A methionine on a β-strand, next to a loop proline, offers a flexible, nonpolar side chain at the surface of this target, a nuclear transport factor 2 family protein from a Chloroflexota bacterium. A neighboring helix and several loops make up much of the remaining site.

Target sequence: MGKDIDEIVAMERRLWSSANDPKVYEQVIADGGISVIEPMGVVEKQQAVAMSAKGKPFRDVKITDLVVREFAPDCVVLAYHGQGRHEDQENTYHGTICSTYLKRDGRWQLVATAHQPWKPNGSGGAQKRG

The starting design is a helical minibinder of 85 residues: SKKPTAEDYRRYIKELEELLEELRENPGDEDVEREVTRKLTRILLKVVVFDGDVAELAYNLFFMGADVEDVLERAIKRFKELAAQ

A model of the two together, with the target as the first chain:
């Protein structure tokens, strides 16, 4: 289980650092997997793959306040604060993320993720979290 | 999902033009901008799988902080091109 958790966390980090690589999205997201990202709402797998082909990777990626719930040997939920800066931008994206992975055909796959984006007061400034 | 027809594109264009008008009639209204952005995004998502330029518009709107009015104008132009194919 610890090895599985390390793998799943690495998969989440890859989605950030390889946000411009549709092959990574195709590999990580399960068939039928969904993303809920305001203001877009529900984003289907192939929509996410298509948009990633036009994307840019996040740099300076940080995953903090990680909570892991192992609901079954093949079902793990992560919740965390994620932040990253697009390669050619000054602004840092912040969000609280909840991601669900299932192990299917011997492989961990993302079946659902939700992003709760937020902006720190004074855009680009540090903000304490509770 | 099914590729949009020329009739679908014409319907989307009408919706986008209405959103652009609503945005311009309500400058600085955060609630209007949020609702326009939500509806714009839902329309773009219907097309991103079929057109790389629309996929780029959606990506820029969501991740790159693109101006909503600019994205609306570019989407209308691109959807008119797609409807004509």

The binder's second helix runs from that methionine, Met40, to Gln46 and Gln47 of the target. Its third helix meets target Pro39, Met40, Met51 and Lys54 and, with the following loop, reaches target His86. Structures and outcomes alike are computed rather than measured, with each change in binding reflecting how a structure prediction model rates the variant's interface. Every trial is compared with the parent sequence, the best design up to that point, and swaps carry forward only where stated.

## Trial 1: Gly28Asp

The swap Gly28Asp, in a binder loop, leaves predicted affinity about the same. Neither residue makes lasting contact with the target, so the added negative charge has no evident partner there.

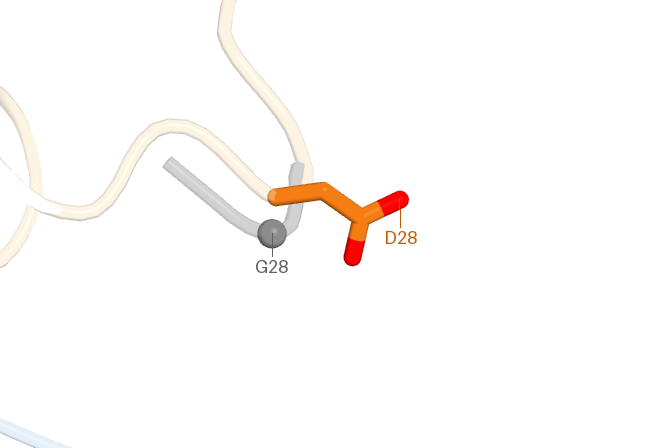
Gly28Asp, with the old side chain gray and the new one orange; target residues, blue in close-ups, are too distant to appear here. Throughout, dashed lines are the polar contacts of just the one model drawn; the description keeps to bonds found in a majority of the models.

## Trial 2: Glu56Asp

With Glu56Asp in its third helix, the binder is predicted to bind more weakly. Both acids rest against target Lys54, and binder Phe62 gains a contact with target Met51, so the contacts show no obvious loss. Aspartate keeps the charge but is one methylene shorter, and may meet the lysine less comfortably.

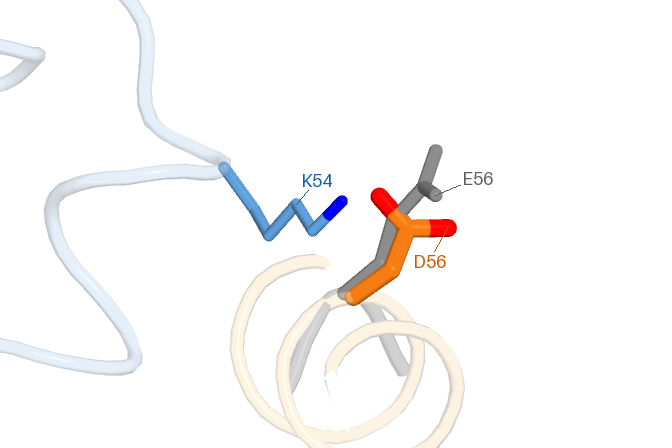
Glu56Asp beside target Lys54.

## Trial 3: Glu56Thr and Phe62Tyr

Together, the third-helix swaps Glu56Thr and Phe62Tyr are expected to hurt binding. Threonine still touches target Lys54 but offers no complementary charge. Tyrosine keeps the ring's contacts with target Pro39 and Met40 and adds Ile37 and Glu38, while binder Arg42 loses its hydrogen bond to the backbone of target Val42. Either swap could be responsible.

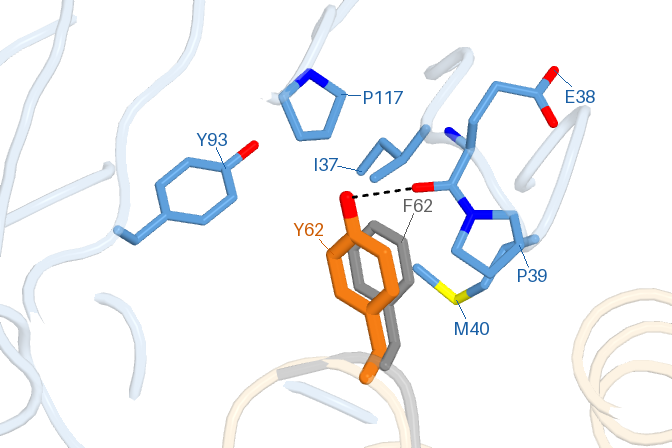
Phe62Tyr among target Ile37, Glu38, Pro39 and Met40.

## Trial 4: Val49Gln

Val49Gln, in the second helix, decreases predicted affinity. Valine lies against both Gln46 and Gln47 of the target, whereas glutamine retains only Gln46. Farther away, binder Phe62 trades target Pro39 for Met51, and the backbone of binder Phe63 loses a hydrogen bond to target His86. A compact nonpolar side chain may seat this helix better.

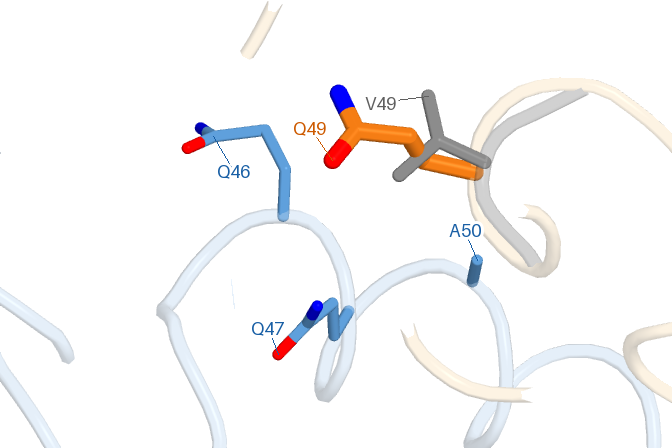
Val49Gln with target Gln46, Gln47 and Ala50.

## Trial 5: Leu45Val and Glu56Asp

The variant combining Leu45Val in the second helix with Glu56Asp in the third is predicted to bind far more weakly. In the parent sequence, Leu45 leans on target Gln47 and hydrogen-bonds to it through the backbone, while Glu56 meets target Lys54. The variant cannot be placed reliably, so its contacts are unknown. Glu56Asp alone costs less, suggesting that the shorter, β-branched valine adds to the damage.

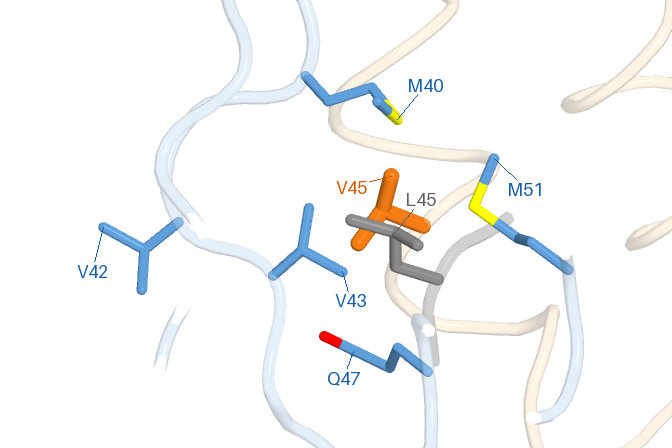
Leu45Val near target Met40, Gln47 and Met51.

## Trial 6: Tyr59Gln

Predicted binding holds roughly steady with Tyr59Gln in the third helix. Tyrosine covers target Met51, Lys54 and Gly55, and forms hydrogen bonds with target His86 and the backbone of Lys56. Glutamine keeps only the Lys54 and Gly55 contacts, and binder Phe63 also loses its hydrogen bond to His86. The contacts do not explain why these losses are tolerated.

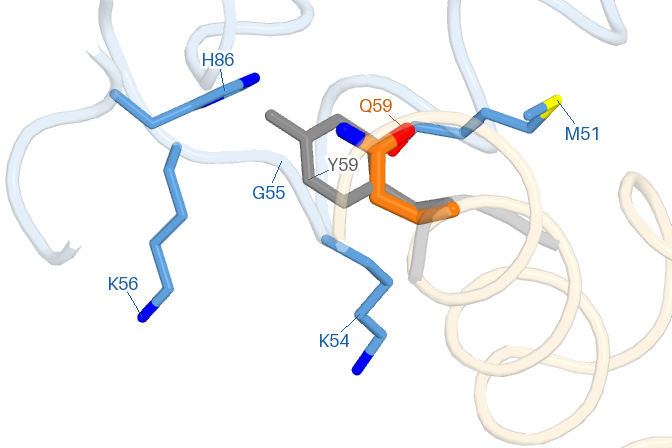
Tyr59Gln with target Met51, Lys54, Gly55, Lys56 and His86.

## Trial 7: Arg38Gln

Arg38Gln, in the second helix, is expected to make little difference to binding. Arginine only grazes target Pro39, and glutamine settles against it, but binder Arg42 gives up its hydrogen bond to the backbone of target Val42. The gain and loss may offset each other.

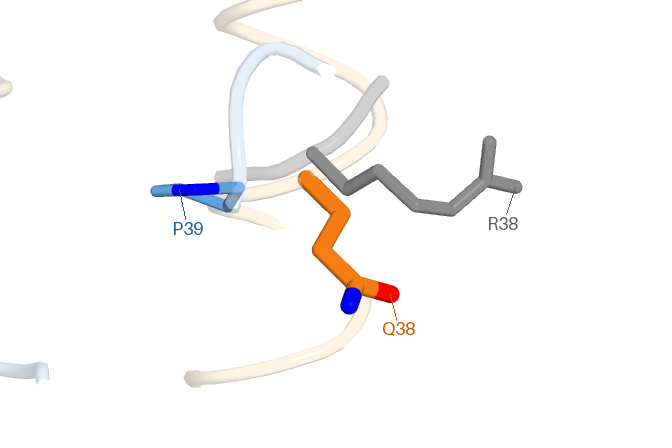
Arg38Gln next to target Pro39.

## Trial 8: Phe62Asn

Phe62Asn, in the third helix, increases predicted affinity and enters the parent sequence. Phenylalanine touches target Pro39 and Met40, while asparagine touches only Met40, so more extensive contact is not the explanation. One inference is that this stretch of target, with its accessible backbone groups, suits a polar amide better than an aromatic ring.

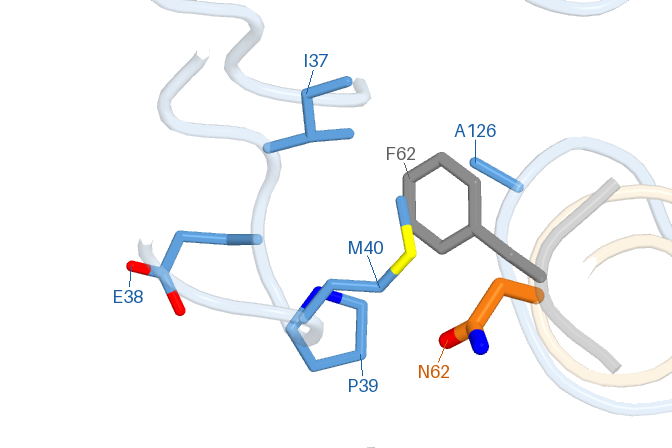
Phe62Asn facing target Ile37, Glu38, Pro39 and Met40.

## Trial 9: Ala66Ser

Ala66Ser, in the loop after the third helix, has no appreciable effect on predicted binding. Neither alanine nor serine engages the target consistently, and the new hydroxyl finds no stable partner on it.

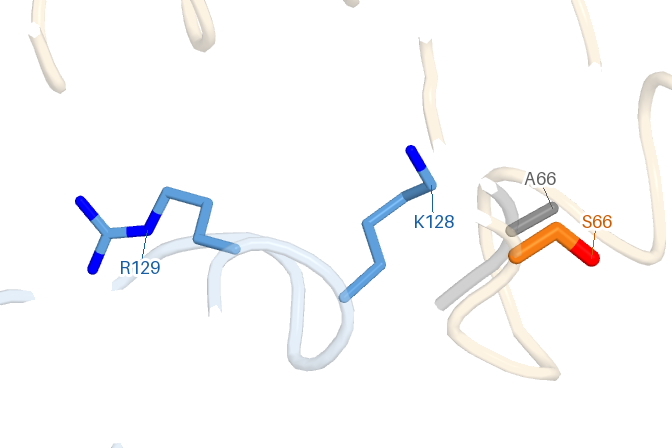
Ala66Ser with target Lys128 and Arg129.

## Trial 10: Ala66Val

At the same loop position, Ala66Val is predicted to bind about as well as the parent sequence. Valine adds nonpolar bulk but, like alanine, forms no persistent target contact. The position seems indifferent to these modest changes in size and polarity.

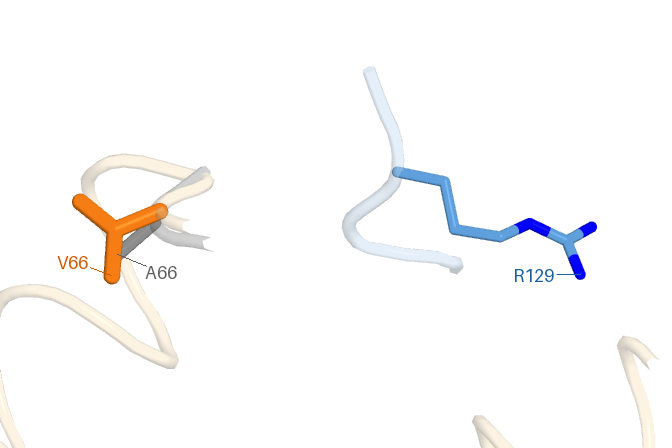
Ala66Val with target Arg129.

## Trial 11: Glu33Met and Glu56Trp

Pairing Glu33Met in the second helix with Glu56Trp in the third decreases predicted affinity. Binder position 33 stays off the interface, while tryptophan takes glutamate's place against target Lys54. Position 56 is the likelier cause, though it is not isolated here. Alongside the aspartate and threonine results, this suggests that the lysine favors glutamate's combination of reach and charge.

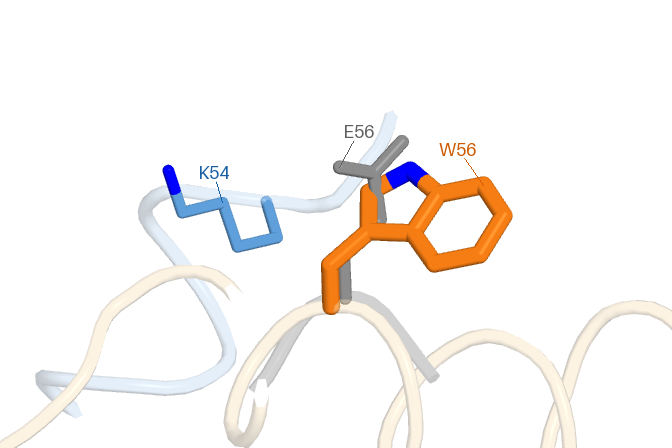
Glu56Trp beside target Lys54.

## Trial 12: Leu45Phe and Ala55Asp

Leu45Phe in the second helix and Ala55Asp in the third are together expected to hurt binding severely. In the parent sequence, Leu45 lies against target Gln47 and Met51, and Ala55 just brushes target Ala50, Met51 and Lys54. No dependable arrangement emerges for the variant. A rigid ring could crowd the target helix, and aspartate could put a charge in a cramped space, but their effects cannot be separated.

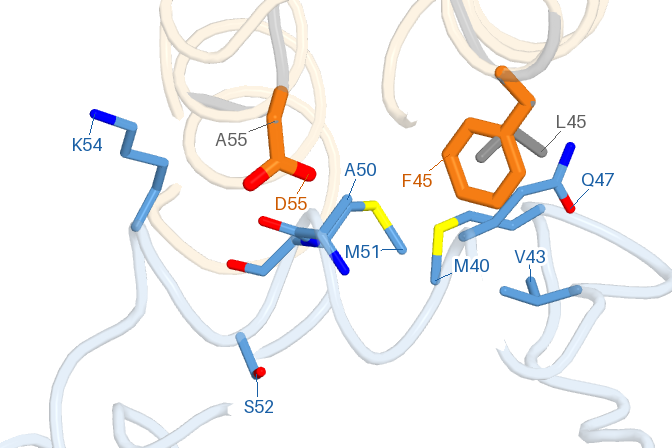
Leu45Phe and Ala55Asp laid onto the parent sequence's pose, near target Met40, Gln47, Ala50, Met51 and Lys54.

## Trial 13: Thr41Phe

With Thr41Phe in the second helix, the binder is predicted to bind more tightly, and the swap is kept. Threonine reaches only target Met40, whereas the ring spans Pro39 and Met40, both good nonpolar partners for an aromatic face. Binder Leu45 now meets Met40 as binder Phe63 leaves it, binder Ala55 closes on target Met51, and binder Asn62 gains a hydrogen bond to the Met40 backbone. The benefit plausibly comes from both the ring and this resettling.

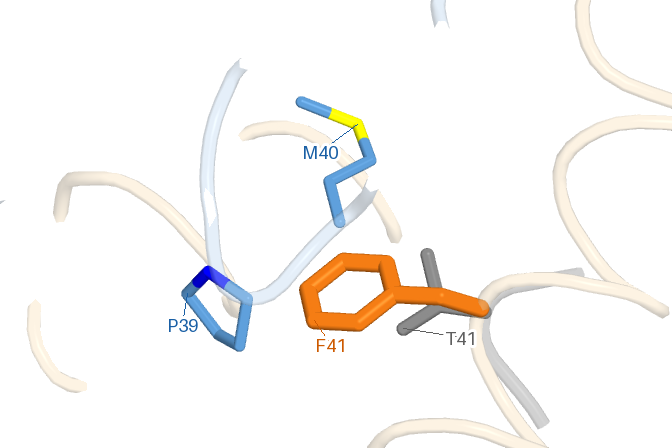
Thr41Phe against target Pro39 and Met40.

## Trial 14: Asn62Gln and Glu73Lys

Asn62Gln in the third helix and Glu73Lys in the fourth are jointly expected to help binding, and both join the parent sequence. Glutamine preserves asparagine's contact and backbone hydrogen bond with target Met40. One methylene longer, it also touches target Ile37 and bonds to the backbone of Glu38, although binder Leu45 and Ala55 ease away from target Met51. Binder position 73 has no sustained target contact before or after. Glutamine is thus the likelier contributor, but a longer-range effect of the charge reversal cannot be excluded.

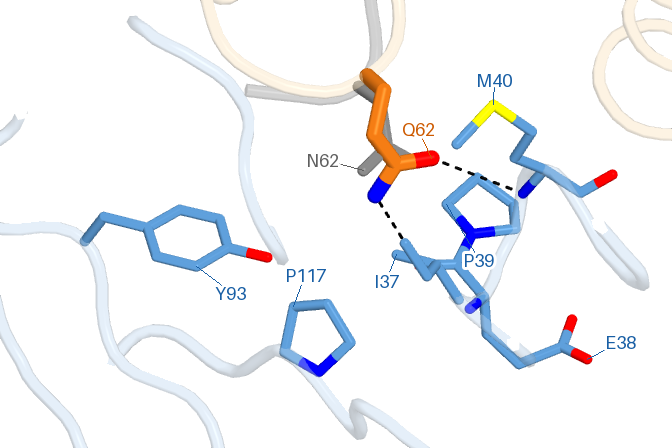
Asn62Gln along target Ile37, Glu38, Pro39 and Met40.

## Trial 15: Tyr59Gln and Gly65Trp

When Tyr59Gln in the third helix accompanies Gly65Trp in the following loop, predicted affinity decreases. Glutamine exchanges tyrosine's hydrogen bonds to target Lys56 and His86 for one to the Met51 backbone. Tryptophan reaches target Lys56, His86 and Gln89, where glycine had no steady contact. The binder shifts, and its Arg42 gains hydrogen bonds to the target backbone, but its Gln62 loses those to Glu38 and Met40. Tyr59Gln was neutral in an earlier parent sequence, so the tryptophan or the combination may be displacing the binder.

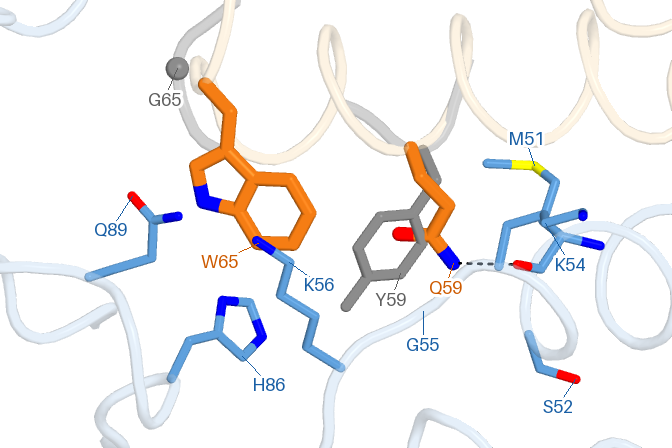
Tyr59Gln and Gly65Trp with target Met51, Lys54, Lys56, His86 and Gln89.

## Trial 16: Gly28Asp

Applied to the current parent sequence, Gly28Asp leaves predicted binding essentially unchanged. As before, this loop position has no regular partner on the target with either residue.

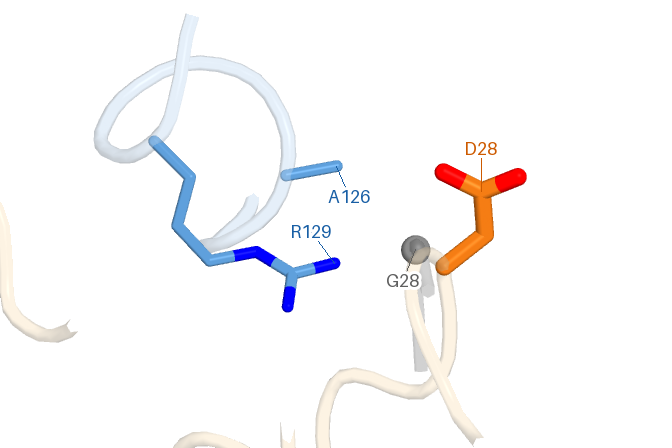
Gly28Asp with target Ala126 and Arg129.

## Trial 17: Phe41Leu and Ala55Pro

A binder carrying Phe41Leu in the second helix and Ala55Pro in the third is predicted to bind more weakly. Leucine retains the contacts with target Pro39 and Met40, and proline presses on target Ala50 and Lys54, which alanine only skims. Binder Arg42 gains a salt bridge with target Glu38, while binder Gln62 loses target Ile37. The missing aromatic face or proline's tendency to disturb helices could outweigh the added contacts.

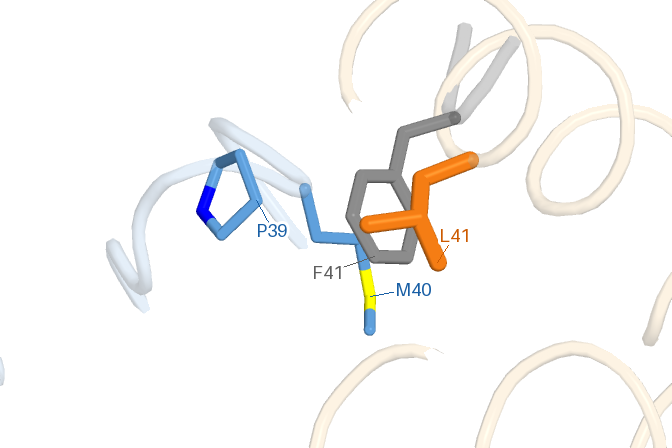
Phe41Leu beside target Pro39 and Met40.

## Trial 18: Ala55Leu

Ala55Leu, in the third helix, sharply decreases predicted affinity. Leucine bears directly on target Ala50, Met51 and Lys54, all scarcely touched by alanine. Binder Glu56 now forms a salt bridge with that lysine, but binder Val48 loses target Met51, and binder Tyr59 loses its hydrogen bond to the backbone of target Lys56. The larger side chain probably acts as a wedge, consistent with the losses in the variants containing aspartate or proline here.

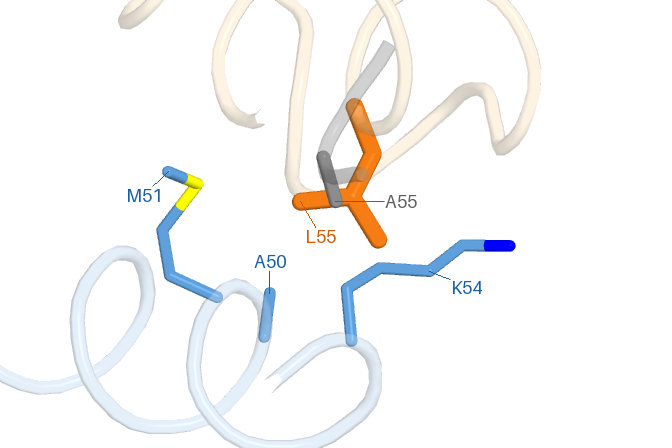
Ala55Leu facing target Ala50, Met51 and Lys54.

## What the target wants

The best design carries Thr41Phe, Phe62Gln (by way of asparagine) and Glu73Lys, and is predicted to bind far more tightly than the start, with a confidently modelled interface.

Final sequence: SKKPTAEDYRRYIKELEELLEELRENPGDEDVEREVTRKLFRILLKVVVFDGDVAELAYNLQFMGADVEDVLKRAIKRFKELAAQ

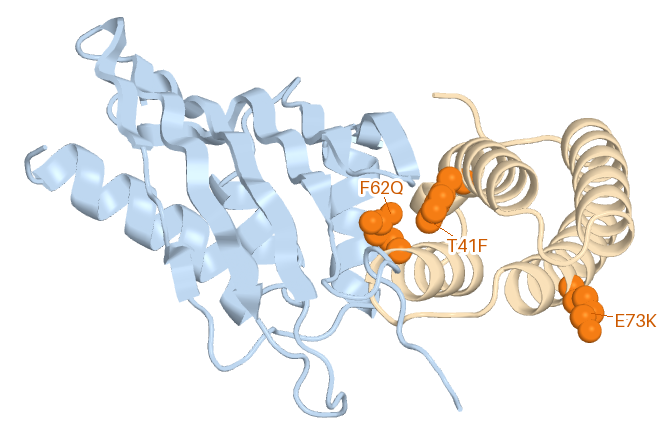
The final complex, with the target pale blue, the binder pale orange and the side chains that differ from the start as orange spheres.

The predictions favor two kinds of recognition around target Met40. An aromatic ring at binder position 41 covers the proline and methionine side chains, while an amide at position 62, glutamine in the best design, hydrogen-bonds to the target backbone.

Along the target helix, they favor keeping binder Leu45 and Val49 against Gln47, a small alanine at binder position 55, and binder Glu56 beside Lys54. Binder Val48 and Ala58 cover target Met51, binder Phe63 meets target Ile37 and Tyr93, and binder Met64 rests on the target's loops, though none of these is varied. Binder Tyr59 supplies hydrogen bonds but tolerates glutamine in the starting design, and the swaps at positions 28, 38 and 66 matter little.

The predictions argue against bulk at binder position 55, glutamine at 49 and a shorter acid at 56. With less certainty, because the swaps come in pairs, they also discourage replacing Leu45, removing the charge at 56 and placing tryptophan at 65. Extra contacts alone are a poor guide on this surface, especially when they come at the cost of existing hydrogen bonds to the target backbone.